The target is a NADAR domain-containing protein from the Patescibacteria group, possibly just one domain of the full protein. The site is a mostly helical surface, bordered by a short stretch of strand and the C-terminal tail. The binder is a nanobody, and both chains are numbered sequentially rather than by an antibody scheme.

Target sequence: MNNQIGFYEGDFYSLSNFSAHEVVIEGVTYATAEHAYQVLKFSDSAQREKIKGAASAWLAREFGQSKKGRVENFDKIAVIKEIMRAKLLQHEDVRAALIKTGDSIILKNHPGDDGFWGCGADGTGQNVMGKIWMELRNEVAGKI

Starting nanobody: EVQLVESGGGLVQAGGSLRLSCVASGISFLSSAVAWYRQPPGNERDWVATIARLVTAQADSVKGRFTVSRDNAKNTLYLQMNSLEPEDTATYYCWDSDRKIWGQGTLVTVSS

The predicted pose of the binder on its target:
Amino acid sequence: MNNQIGFYEGDFYSLSNFSAHEVVIEGVTYATAEHAYQVLKFSDSAQREKIKGAASAWLAREFGQSKKGRVENFDKIAVIKEIMRAKLLQHEDVRAALIKTGDSIILKNHPGDDGFWGCGADGTGQNVMGKIWMELRNEVAGKI
Amino acid sequence: EVQLVESGGGLVQAGGSLRLSCVASGISFLSSAVAWYRQPPGNERDWVATIARLVTAQADSVKGRFTVSRDNAKNTLYLQMNSLEPEDTATYYCWDSDRKIWGQGTLVTVSS
């Protein structure tokens, strides 16, 4: 049975969308993966600029709760995976952290998780972000 | 049956350029994330560059010198290598991440 690693714990926080790792997506620099994800939910340029300029990942997420100006048929899983891949490829310490997880089950284990992206308070959530990290870990075939 | 075939390797003088190709067959297109890796003689296989739907990235050792690109109509991945150095000597492999398949490799030798 594989060990489990929660990335809100200790040395694995760099796997969180909230970590202070800039990501470049289609030539645009975002302060964190969370900023990028929240911006890409919108087609409205004013809302995109507001989110991009947010002082923190937390504020970017809060601004991203708006229902107006959303991209139609937004594939949130595919988009977040591409952002997480960009982060992985653009940051040596993120690559090192992911490789260090070995064969462990990776969990998004924040206590306030909604159970879709993470494992939820009772550990029964879908853990979609953890699954995406394990898919990306498997994509790395050699030394990065 | 899916196969990846690299080509374009050879002997080149330091400072020279080379373009590698990786052609995929048995599929209608390469996966959304495809990469180049290289294996220097007697060493482990190292990541060189990846092209994905929203991002391209290169290893720090080749940034500014190597450019990865793809032509989906031809099922072909490219690696343009400029300002080659002897340390770039390696067998170069393409990697299709979704299918987890390697090509057979193409040897690049950079002489001083």
């Amino acid at each position: 049975m594989n060990n489990q690693i929660g990335f809100y714990e200790g040395d694995f926080y760099s796997l969180s969308n909230f970590s202070a790792h800039e990501v470049v997506i289609e030539g645009v620099t975002y302060a964190t993966a969370e900023h990028a994800y929240q911006v890409l939910k919108f087609s409205d340029s004013a809302q995109r600029e507001k989110i991009k300029g947010a002082a923190s990942a937390w504020l970017a997420r809060e601004f991203g709760q708006s229902k107006k100006g959303r991209v139609e048929n937004f594939d949130k899983i595919a988009v977040i995976k591409e952002i997480m891949r960009a982060k992985l490829l653009q940051h040596e310490d993120v690559r090192a952290a992911l490789i260090k997880t070995g064969d462990s089950i990776i969990l998004k284990n924040h206590p306030g998780d909604d159970g879709f992206w993470g494992c939820g308070a009772d550990g029964t959530g879908q853990n979609v972000m953890g699954k995406i990290w394990m898919e990306l870990r498997n994509e790395v075939a050699g030394k990065i | 049956e899916v196969q990846l075939v690299e080509s374009g390797g050879g002997l080149v003088q330091a400072g020279g350029s080379l373009r590698l190709s990786c052609v995929a067959s048995g599929i209608s297109f390469l996966s959304s994330a495809v990469a180049w890796y290289r294996q220097p003689p007697g060493n482990e296989r190292d990541w060189v560059a990846t092209i994905a739907r929203l991002v391209t990235a290169q290893a720090d050792s080749v940034k500014g010198r190597f450019t990865v690109s793809r032509d989906n109509a031809k099922n072909t991945l490219y690696l343009q290598m400029n300002s080659l150095e002897p340390e770039d000597t390696a067998t170069y492999y393409c990697w299709d991440s979704d299918r987890k398949i390697w090509g057979q490799g193409t040897l690049v030798t950079v002489s001083s």

At the start, the nanobody's CDR2 lies against target I25, E26, E82, A86 and L89, and CDR1 touches R85. CDR3 and several framework residues meet the tail, from E139 to I144. All structures and binding changes here come from a computer model assessing predicted interfaces, not from measurements. Each variant is compared with the parent sequence, meaning the best design so far.

## Variant 1: A52K/V55N

A52K/V55N, both in CDR2, is predicted to weaken binding sharply. In the parent, A52 only grazes target E82 and R85, while V55 rests on A86. The variant cannot be placed reliably on the target. Lysine may be too long and positive to sit beside R85, or asparagine too polar for the A86 surface.

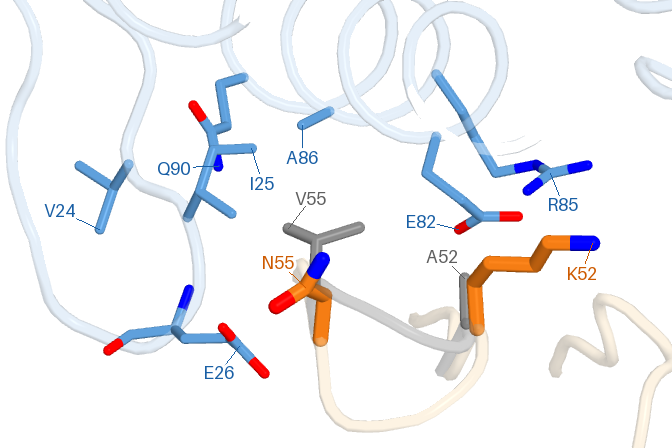
A52K/V55N is overlaid on the parent's pose near target E82, R85 and A86, with old side chains gray, new ones orange and target residues blue. Each close-up shows one of several predicted models, with close polar atoms joined by dashes; the text follows the consensus of the predictions, so the two can differ.

## Variant 2: A57V/W95L

With A57V/W95L, predicted binding is greatly reduced. The parent's A57, in CDR2, contacts target L89. Its W95, in CDR3, leans on A141 and hydrogen-bonds to the E139 backbone. Leucine has no side-chain donor for that bond, and valine might crowd L89, but no dependable complex emerges to check either idea.

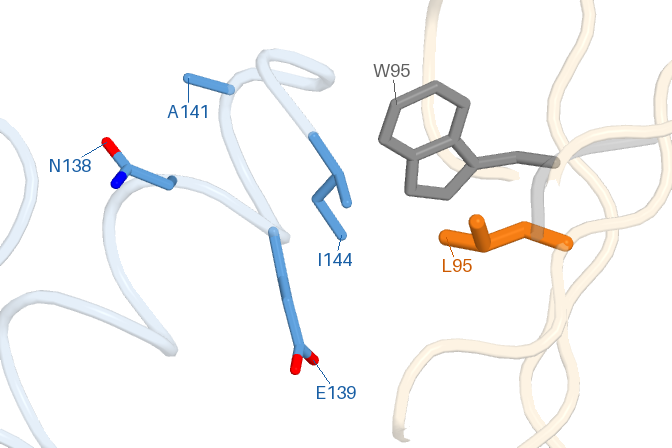
W95L is shown with target N138, E139, A141 and I144.

## Variant 3: S97Y/K100H

The CDR3 pair S97Y/K100H comes out far behind in the prediction. Beforehand, S97 sits against target E139 and K100 just brushes N138. The new binding geometry is uncertain. A tyrosine ring could be too large for the space serine occupies, though the histidine may also contribute.

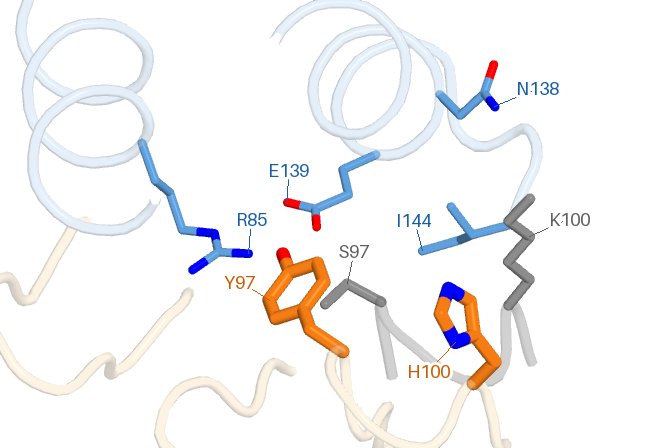
S97Y/K100H is shown near target R85, N138, E139 and I144.

## Variant 4: T50N/L54I

T50N/L54I, in CDR2, is computed to be strongly unfavorable. The parent's T50 touches target L89, while L54 lies against I25, E26 and E82 and makes a backbone hydrogen bond with E26. The model finds no convincing arrangement for the variant. Asparagine lacks threonine's methyl group and isoleucine branches closer to the backbone than leucine, so either could spoil the fit.

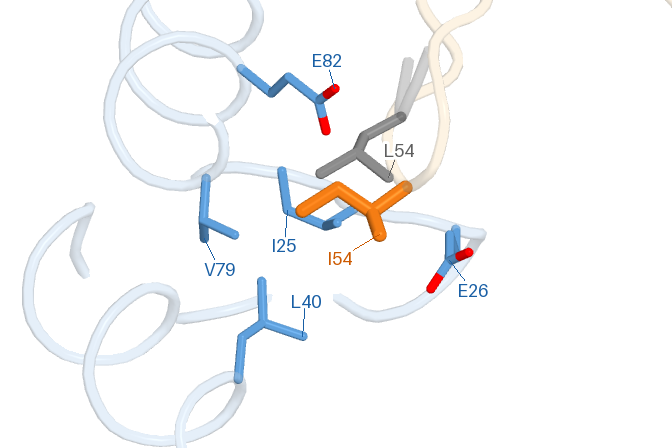
L54I is shown among target I25, E26, L40, V79 and E82.

## Variant 5: V34L/L54F

V34L/L54F is predicted to strengthen binding substantially and becomes the parent sequence. Position 34, in CDR1, has no lasting target contact with either residue. F54 keeps I25 and E82 and now reaches L40 and I83, giving up the E26 contacts. The larger ring plausibly fills a hydrophobic pocket that leucine only partly occupies, although an indirect effect of L34 is possible.

The pose also shifts. Binder V55 gains target R85 and L89, and framework Y37 hydrogen-bonds to the E139 backbone. Framework R45 and W47 lose their backbone bonds to target K143, and W47 leaves I144.

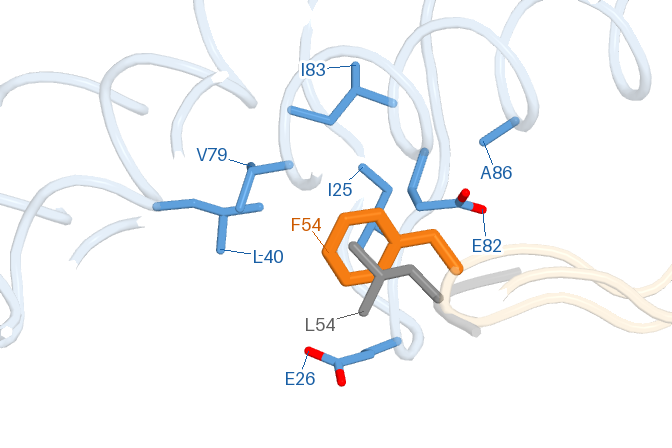
L54F is shown with target I25, L40, E82, I83 and their neighbors.

## Variant 6: V55Y/W95Y

Predicted binding drops steeply with V55Y/W95Y. In the parent, V55 nestles among target R85, A86, L89 and Q90, and W95 lies against E139 and I144. The variant has no trustworthy docked structure. Tyrosine may be too bulky in place of valine, or cover the tail less well than tryptophan.

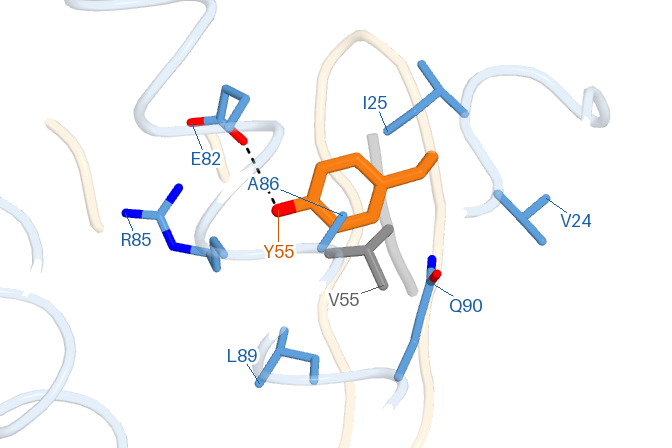
V55Y is shown near target R85, A86, L89 and Q90.

## Variant 7: F54L/V55A

F54L/V55A is computed to be highly unfavorable. L54 regains E26 and its backbone bond but loses target L40 and I83, while A55 holds only A86. The pose moves, binder Y37 lets go of the tail, and binder D98 approaches the like-charged E139. Both changes remove hydrophobic surface, which probably explains the loss. L34 is still present, so it does not suffice to hold the earlier gain.

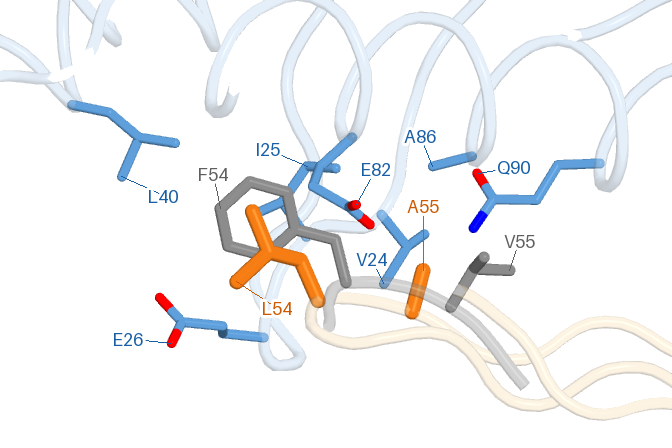
F54L/V55A is shown with target I25, E26, L40, E82 and A86.

## Variant 8: V55I

V55I on its own is predicted to weaken binding. Isoleucine keeps valine's contacts with target A86, L89 and Q90 but loses R85. Since the two residues are chemically so similar, the likely issue is shape: one extra carbon seems to fit less well against this helix.

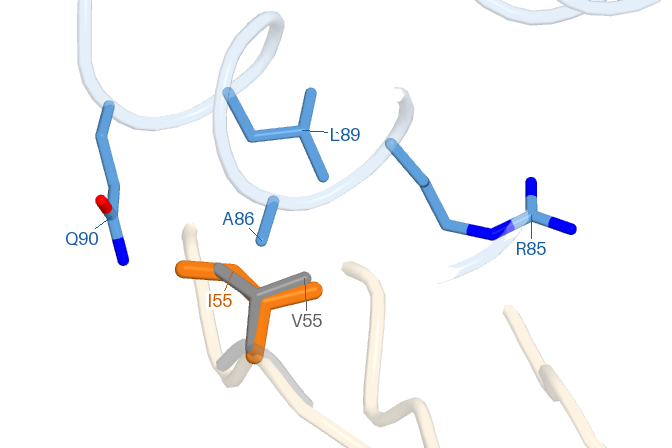
V55I is shown against target R85, A86, L89 and Q90.

## Variant 9: S32G/R53Q

S32G/R53Q comes out behind in the prediction. The faint contact of CDR1's S32 with target E82 and R85 disappears, and Q53 hardly reaches E82, which R53 lies against. Binder S97 gains a hydrogen bond to E139, but that does not compensate. A long, positive side chain may suit the acidic E82 better, or glycine may loosen CDR1.

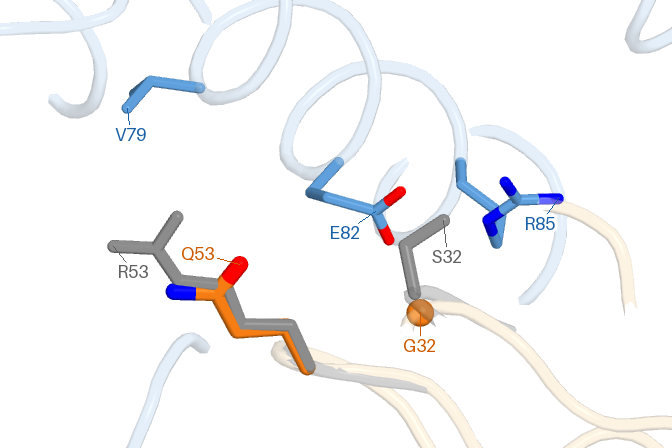
S32G/R53Q is shown near target V79, E82 and R85.

## Variant 10: F54G/W95R

For F54G/W95R, predicted binding is severely reduced. The changes remove the ring that contacts target I25, L40, E82 and I83, along with the one resting on E139 and I144. No reliable pose remains. Glycine would leave the pocket empty, and arginine is a flexible, charged substitute for tryptophan, but their effects cannot be separated.

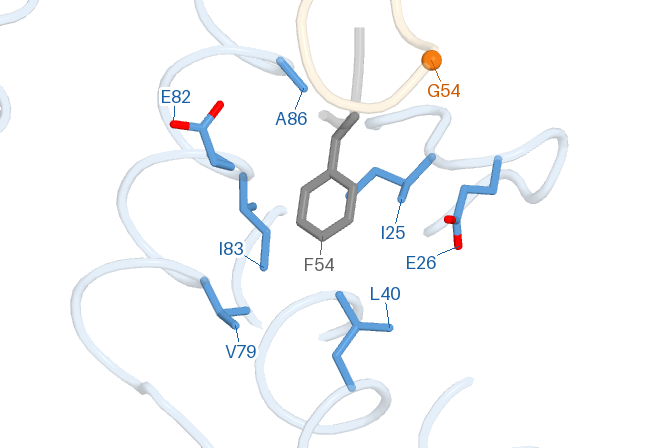
F54G is overlaid on the parent's pose, among target I25, L40, E82 and I83.

## Variant 11: A33T

A33T, in CDR1, is predicted to strengthen binding and is carried forward. Threonine contacts target R85 as alanine does, but offers more surface and a hydroxyl that could accept a hydrogen bond.

Elsewhere, binder S97 gains a hydrogen bond to E139, W95 loses its packing on E139, and W102 loses a bond to the I144 backbone. Binder K63 also nears the like-charged target R95. The gain belongs to this single change, though these mixed shifts leave the mechanism uncertain.

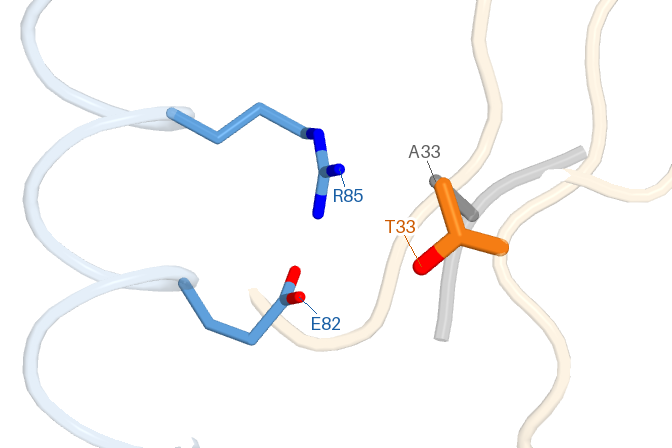
A33T is shown beside target E82 and R85.

## Variant 12: S32D/Q58P

S32D/Q58P is computed to be favorable, and both changes join the parent sequence. Neither position, in CDR1 and CDR2 respectively, touches the target consistently before or after, so direct contacts do not explain the result.

Binder R45 gains a hydrogen bond to the I144 backbone, K63 moves away from target R95, and D60 stops pressing on target E92. Proline might stiffen the end of CDR2, but neither change is tested alone.

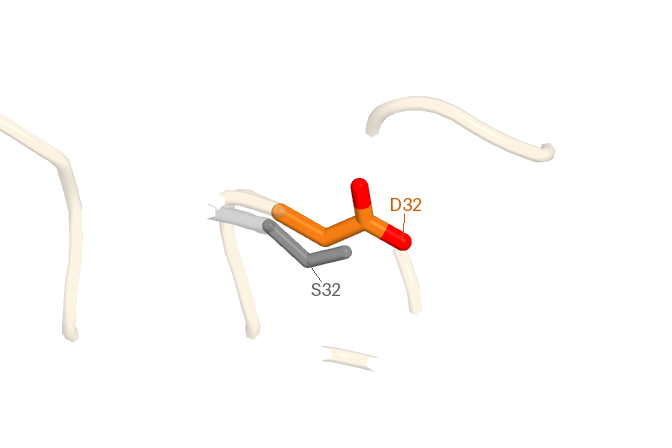
S32D is shown with no target residue near enough to be drawn.

## Variant 13: T33A/F54L

The double reversion T33A/F54L falls far behind in the prediction. In this parent, T33 both touches and hydrogen-bonds to target R85, whereas alanine scarcely reaches it. L54 keeps I25, E26, E82 and I83 but misses L40. Binder R45 also loses its bond to I144, while V55 picks up Q90. The result fits a role for both the hydroxyl and the ring's deeper reach.

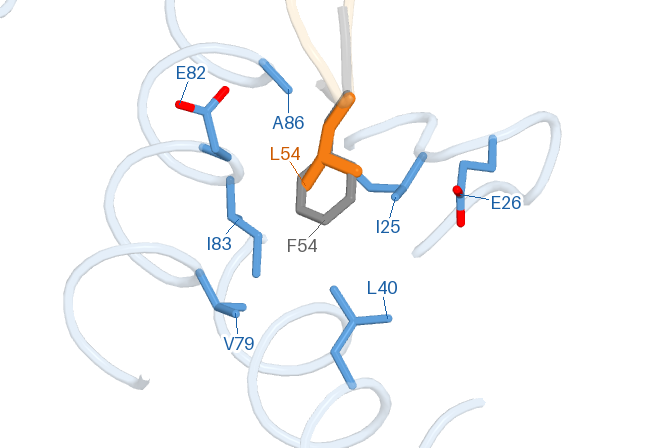
F54L is shown with target I25, E26, L40, E82 and I83.

## Variant 14: F54S/A57G

F54S/A57G is predicted to weaken binding by a wide margin. Serine leaves the pocket, retaining only a glancing contact with target E26, and G57 largely loses L89. Binder V55 trades R85 for Q90, W47 meets target R95, and R53 forms a salt bridge with E82. Those new interactions apparently cannot replace the lost hydrophobic packing.

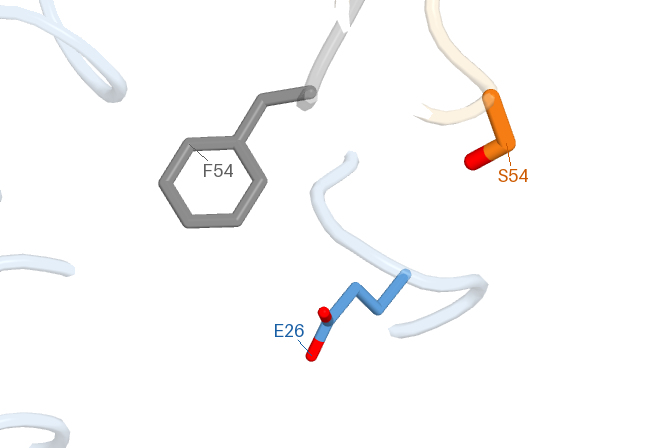
F54S is shown near target E26, with the parent overlaid on the new pose.

## Variant 15: R53M/F54K

With R53M/F54K, predicted binding is much reduced. The parent's R53 lies on target E82 and F54 occupies the adjacent pocket, but the variant cannot be docked with confidence. The positive charge effectively moves from beside a glutamate to a position facing I25, L40 and I83, where burying it would probably be costly.

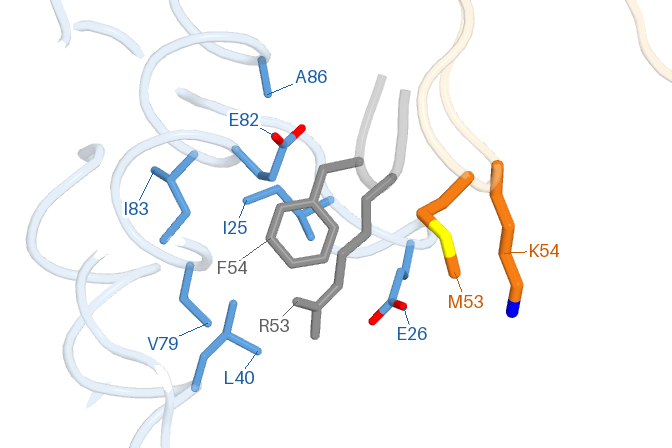
R53M/F54K is overlaid on the parent's pose near target I25, L40, E82 and I83.

## Variant 16: T33E/V55G

T33E/V55G is computed to be very unfavorable. It replaces the threonine bonded to target R85 and strips away the valine side chain touching R85, A86 and L89. Glutamate could in principle pair with R85, but the model settles on no clear complex. It may be too long or too near the acidic E82 and E139, or losing valine may be enough.

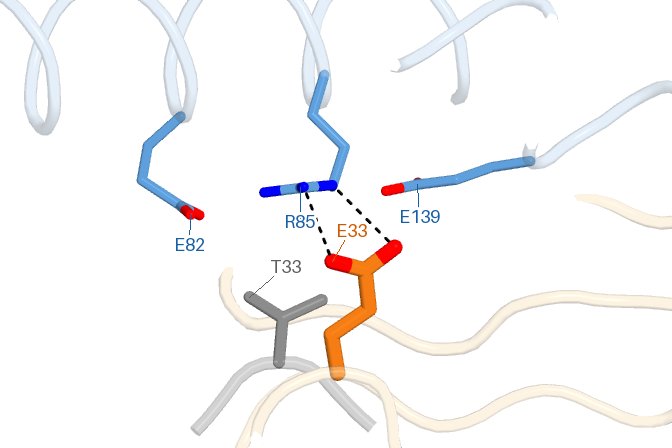
T33E is shown with target E82, R85 and E139.

## What the target favors

The best design is variant 12, which carries S32D/A33T/V34L/L54F/Q58P. It comes out far ahead of the start in the prediction, and its interface is modelled with confidence.

Final nanobody: EVQLVESGGGLVQAGGSLRLSCVASGISFLSDTLAWYRQPPGNERDWVATIARFVTAPADSVKGRFTVSRDNAKNTLYLQMNSLEPEDTATYYCWDSDRKIWGQGTLVTVSS

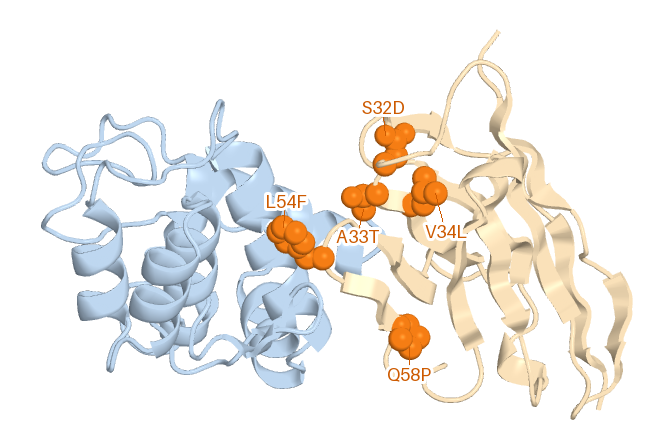
The final complex has the target in pale blue, the binder in pale orange and the side chains that differ from the start as orange spheres.

The predictions favor phenylalanine at binder position 54, reaching into the pocket formed by target I25, L40 and I83. Beside it, they favor a compact valine at 55, against R85, A86 and L89, where even isoleucine is worse. Position 33 prefers threonine to alanine, plausibly because a small side chain with a hydroxyl suits R85.

Supporting contacts come from binder R53 on target E82, and from W47, T50 and A57 around L89. The target's tail is held by binder Y37, R45, W95, S97 and W102. These are sensible to keep, though those that were changed were only tested in pairs. D32, L34 and P58 come with predicted gains but have no established individual role.

The predictions argue against smaller, polar or charged residues at 54, against resizing 55 and against replacing W95, bearing in mind that most of this evidence comes from paired changes. They also give little reason to trade hydrophobic packing for an extra hydrogen bond or salt bridge.